Design review: a minibinder for amphioxus sarcoplasmic calcium-binding protein

The binder covers a mostly helical surface, where methionine, leucine and aromatic side chains form a hydrophobic patch bordered by charged residues and polar loops. The target is the protein listed as sarcoplasmic calcium-binding proteins I, III, and IV, from Branchiostoma lanceolatum.

Target sequence: GLNDFQKQKIKFTFDFFLDYNKDGSIQWEDFEEMIKRYKEVNKGSLSDADYKSMQASLEDEWRDLKGRADINKDDVVSWEEYLAMWEKTIATCKSVADLPAWCQNRIPFLFKGMDVSGDGIVDLEEFQNYCKNFQLQCADVPAVYNVITDGGKVTFDLNRYKELYYRLLTSPAADAGNTLMGQKP

Starting binder, 64 residues: MTPEEVEKLMAELLETEKKLGPDDPKTKKLLKKLSSIDASEYSEEFQRLIRMFFFLYFFFNSSR

The binder's third helix lies across target Met34, Tyr38, Met54, Leu58 and Phe109. Its first helix reaches target Val41 and Asp50, while its second helix and the following loop meet target Lys132 and Asn133. None of these binders has been made or assayed, so all structures and outcomes are predictions. Each variant is built from the best design so far, called the reference, and compared with it.

1. A39D+M52W makes binding less likely, by the model, and the starting design stays the reference. In the binder's third helix, Trp52 reaches target Phe17 and Leu18 but gives up methionine's contacts with Arg37 and Tyr38. In the binder's loop, Asp39 loses alanine's backbone hydrogen bond to target Lys132. Either swap could be responsible.

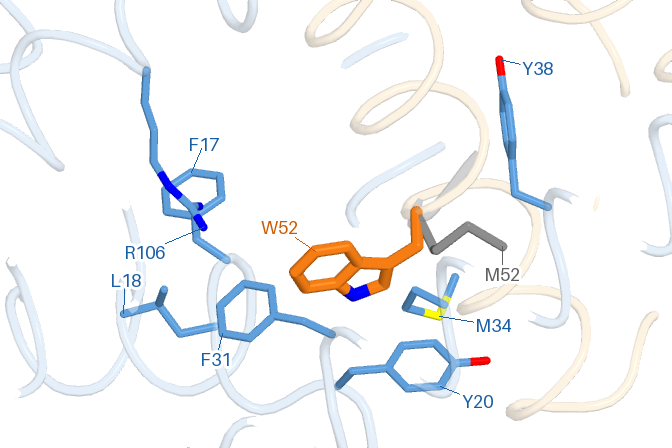
M52W is shown near target Phe17, Leu18, Tyr20 and Met34, with the old side chain gray, the new one orange and the target's residues blue. In every panel, a dashed line is a polar contact in that particular model; a bond that most other predictions lack is treated as absent in the text.

2. R51Y leaves the predicted chance of binding about the same and is not kept. This third-helix position retains target Phe16 and Phe134, and the tyrosine adds hydrogen bonds to the backbone of Phe16 and Phe17. Binder Ile37 and Arg48 lose hydrogen bonds, which may offset the gain.

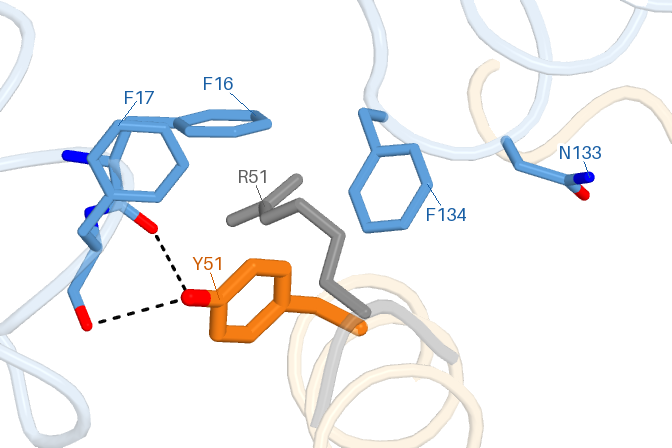
R51Y is shown with target Phe16, Phe17, Asn133 and Phe134.

3. With E45D+L56M, the design is more likely to bind, by the model, and becomes the reference. Binder Met56 keeps leucine's contacts with target Met34, Tyr38 and Met54 and extends to Ile35 and Leu58. Earlier in the same helix, position 45 has no lasting contact before or after. A longer, flexible side chain plausibly fills the hydrophobic patch better, though the swaps are not separated here.

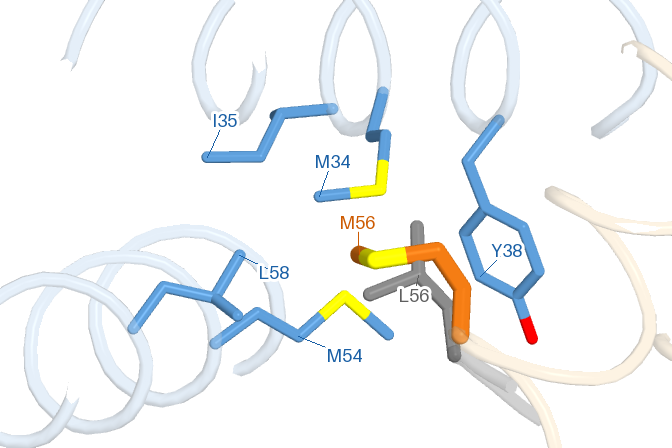
L56M is shown among target Met34, Ile35, Tyr38, Met54 and Leu58.

4. Q47N makes little difference to modelled binding, so the reference stands. Either amide at this third-helix position hydrogen-bonds to target Gln135, suggesting that the shorter one reaches far enough.

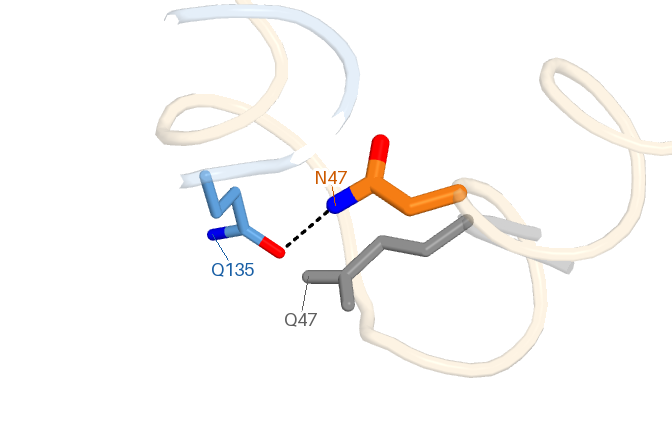
Q47N is shown beside target Gln135.

5. The model finds F60Y about as likely to bind as the reference, and it is set aside. Late in the third helix, the ring stays on target Met54 but moves from Asp50 toward Ser57 and Leu58, hydrogen-bonding to Glu61. Binder Ser35 and Ile37 lose their backbone bonds to target Asn133, perhaps cancelling any benefit.

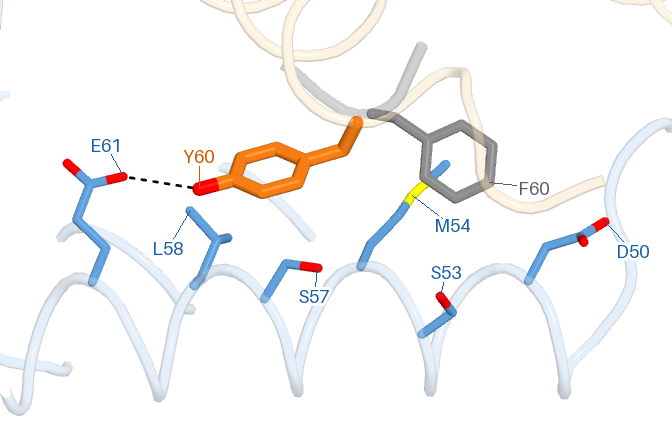
F60Y is shown with target Asp50, Met54, Ser57, Leu58 and Glu61.

6. M52Q raises the predicted likelihood of binding and is carried forward. Binder Gln52 still rests against target Tyr20 and Met34 but leaves Arg37 and Tyr38, while binder Arg48 regains a hydrogen bond to the target's Tyr20 backbone. An amide may suit this boundary between hydrophobic and charged surface, although the reduced packing does not itself explain the gain.

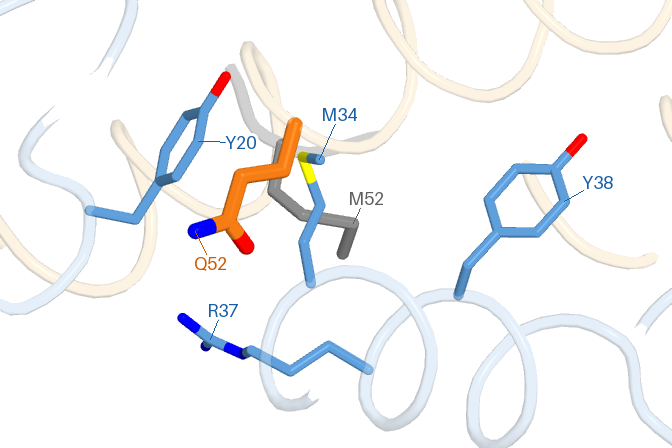
M52Q is shown with target Tyr20, Met34, Arg37 and Tyr38.

7. S62A is essentially neutral in the model and is not adopted. Near the end of the third helix, serine and alanine both lean on target Phe109, so the hydroxyl appears dispensable.

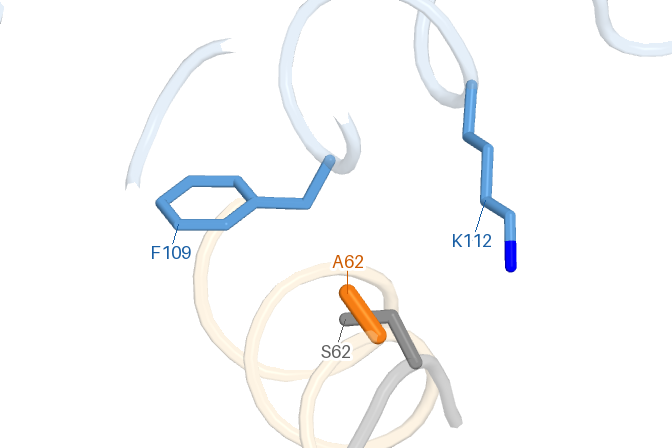
S62A is shown beside target Phe109 and Lys112.

8. S35W+Q47N+S62D is far less likely to bind, by the model, and is dropped. On the binder's second helix, Trp35 keeps serine's backbone bond to target Asn133 and spreads over Gly113, Val116, Asn129 and Tyr130. Binder Asp62 adds a salt bridge to target Lys112, while binder Asn47 only grazes target Gln135. Elsewhere, a salt bridge that the reference now has between binder Asp45 and target Arg37 disappears. The bulky ring, or a charge beside target Phe109, may be costly, but the contacts do not account for so large a fall.

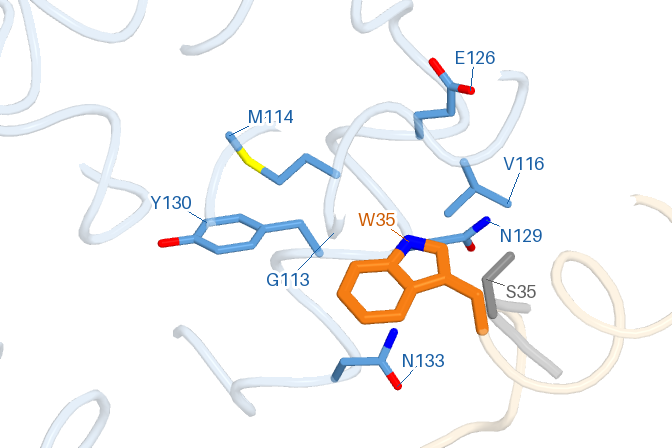
S35W is shown with target Gly113, Val116, Asn129, Tyr130 and Asn133.

9. Predicted binding becomes more likely with F60Y+S63N, the new reference. Binder Tyr60 keeps phenylalanine's place on target Asp50 and Met54 and adds a hydrogen bond to Asp50. Near the binder's end, Asn63 brushes target Ser57, where serine had no stable contact. Since F60Y alone is neutral on an earlier reference, the gain may depend on the asparagine, the pairing or the changed background.

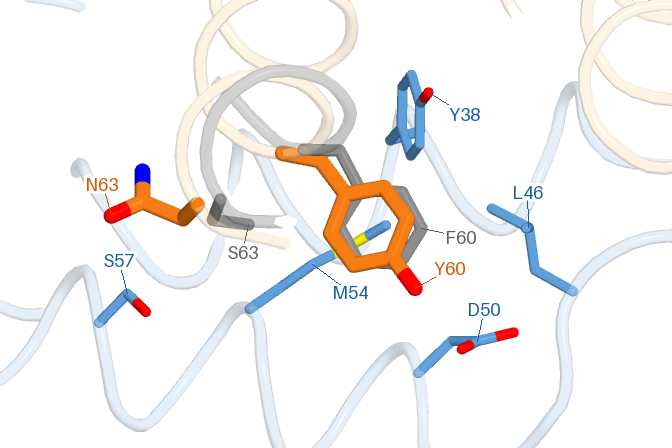
F60Y+S63N is shown with target Leu46, Asp50, Met54 and Ser57.

10. D45E, a return to the starting residue, lowers the modelled likelihood of binding, so binder Asp45 stays. Its salt bridge with target Arg37 dwindles to a glancing contact with glutamate. The charge is unchanged, which suggests that side-chain length sets the geometry of this pair.

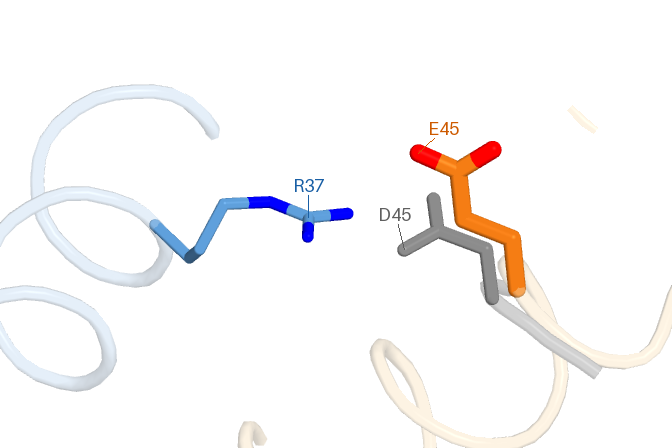
D45E is shown beside target Arg37.

11. By the model, S40Q+L49Y+F55L is much less likely to bind, and none of it is kept. Binder Phe55 sits among target Met34, Leu58, Arg106 and Phe109, whereas leucine meets only Tyr20 and Phe109. Binder Tyr49 retains leucine's contacts with target Arg37 and Val41, and Gln40 in the binder's loop settles against target Gln135. Binder Lys18 also loses its salt bridge to target Asp50. The missing ring is a plausible cause, but the other swaps may contribute.

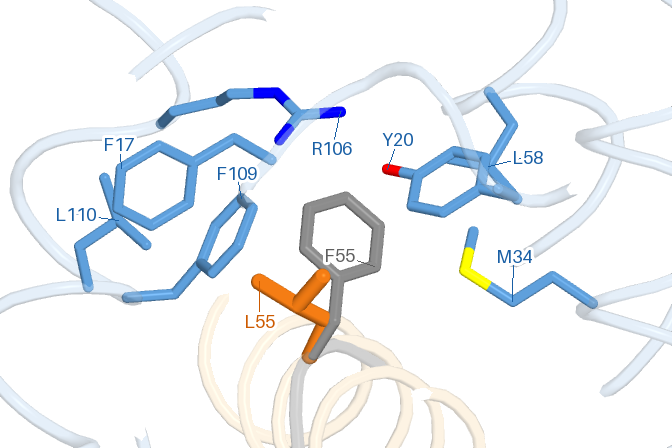
F55L is shown with target Tyr20, Met34, Leu58, Arg106 and Phe109.

12. S62A, made on the newer reference, leaves predicted binding about level and is not retained. Alanine sits against target Phe109, where serine now only skims Phe109 and Lys112. That small gain in packing seems to matter little.

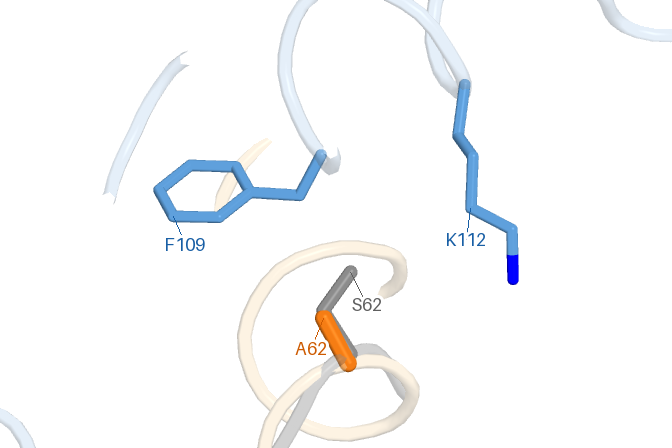
S62A is shown near target Phe109 and Lys112.

13. F55L alone makes the design less likely to bind, by the model, so binder Phe55 remains. Leucine touches target Tyr20, Met34 and Phe109 but loses Leu58 and Arg106. The aromatic ring probably spans this pocket better. The drop is smaller than in variant 11, implying that the accompanying swaps add to the cost there.

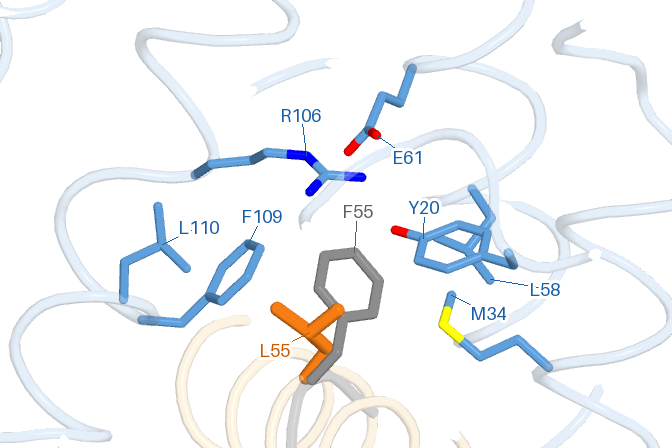
F55L is shown among target Tyr20, Met34, Leu58, Arg106 and Phe109.

14. V6I+K8D+Q52M reduces the computed chance of binding, and the reference holds. Binder Met52 recovers its broader packing but lacks the hydrogen bond that glutamine now makes to target Arg37, and binder Asp45 loses its salt bridge to that arginine. In the binder's first helix, position 6 stays off the target and Asp8 scarcely reaches target Lys43. This agrees with variant 6 in favoring glutamine, without isolating it.

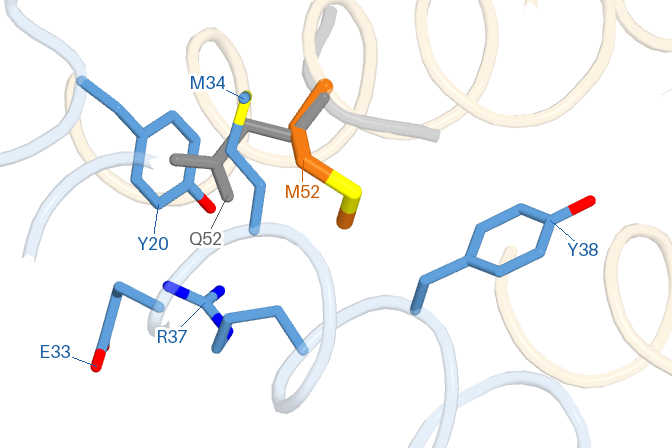
Q52M is shown with target Tyr20, Met34, Arg37 and Tyr38.

15. The model rates I37S+L49Q less likely to bind, and both swaps are discarded. In the binder's loop, Ser37 loses isoleucine's backbone bond to target Asn133. Binder Gln49 keeps target Arg37 but leaves Val41, which may prefer a nonpolar neighbor. The two effects cannot be told apart.

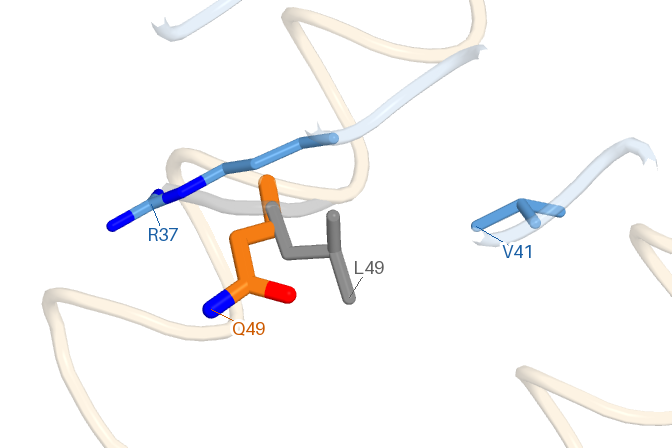
L49Q is shown beside target Arg37 and Val41.

16. L13I+E15A+F59L is more likely to bind, by the model, and takes over as the reference. Binder Leu59 meets target Ser57, Leu58 and Phe109, just as phenylalanine does. In the first helix, position 13 remains out of contact and position 15 still only grazes target Ser45. Binder Arg48 and Arg51 gain salt bridges to target Asp19, which may help, but contacts at the swapped positions do not explain the result.

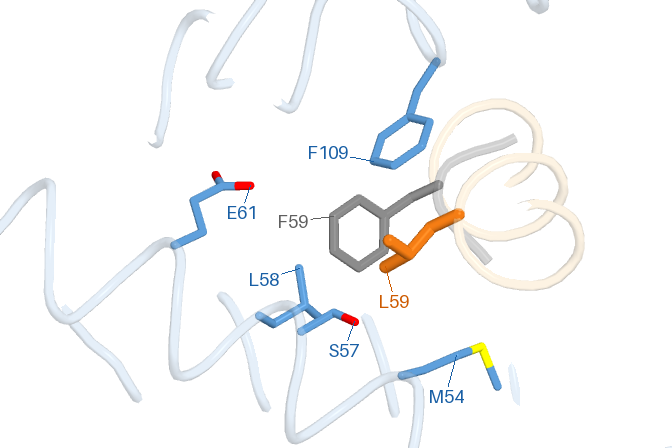
F59L is shown with target Met54, Ser57, Leu58 and Phe109.

Variant 16 is the best design overall and carries L13I+E15A+E45D+M52Q+L56M+F59L+F60Y+S63N. By the model, it is far more likely to bind than the start, and its interface is predicted with confidence.

Final binder: MTPEEVEKLMAEILATEKKLGPDDPKTKKLLKKLSSIDASEYSEDFQRLIRQFFFMYFLYNSNR

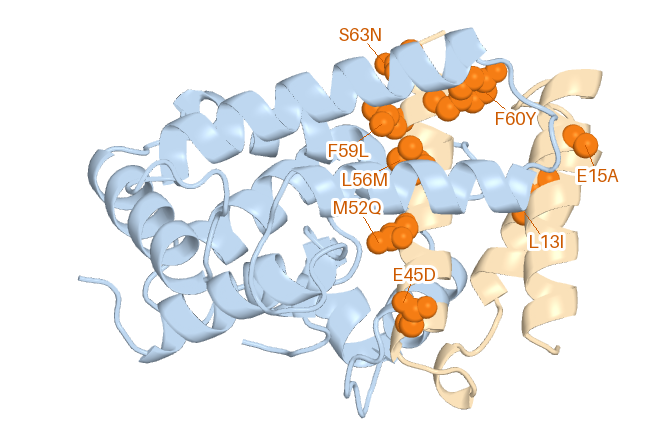
The whole final complex is shown with the target pale blue, the binder pale orange and the side chains that differ from the start as orange spheres.

The predictions favor a third helix with a hydrophobic center and polar edges. At the center, they favor an aromatic ring at binder position 55, between target Met34, Leu58 and Phe109, and probably a flexible methionine at 56. Binder Phe53, Phe58, Leu59 and Tyr60 complete this face, and position 59 need not be aromatic. At the edges, they favor a short acid at binder position 45 facing target Arg37, and an amide at 52. Binder Arg48 and Arg51 pair with target Asp19 in the best design, though tyrosine is tolerated at 51 in the starting one. Serine and alanine both serve at binder position 62.

The predictions argue against leucine at binder position 55, glutamate at 45 and methionine at 52. With less certainty, because these appear only in combinations, they also disfavor tryptophan at 35 or 52, aspartate at 39 or 62, and replacing binder Ile37 or Leu49.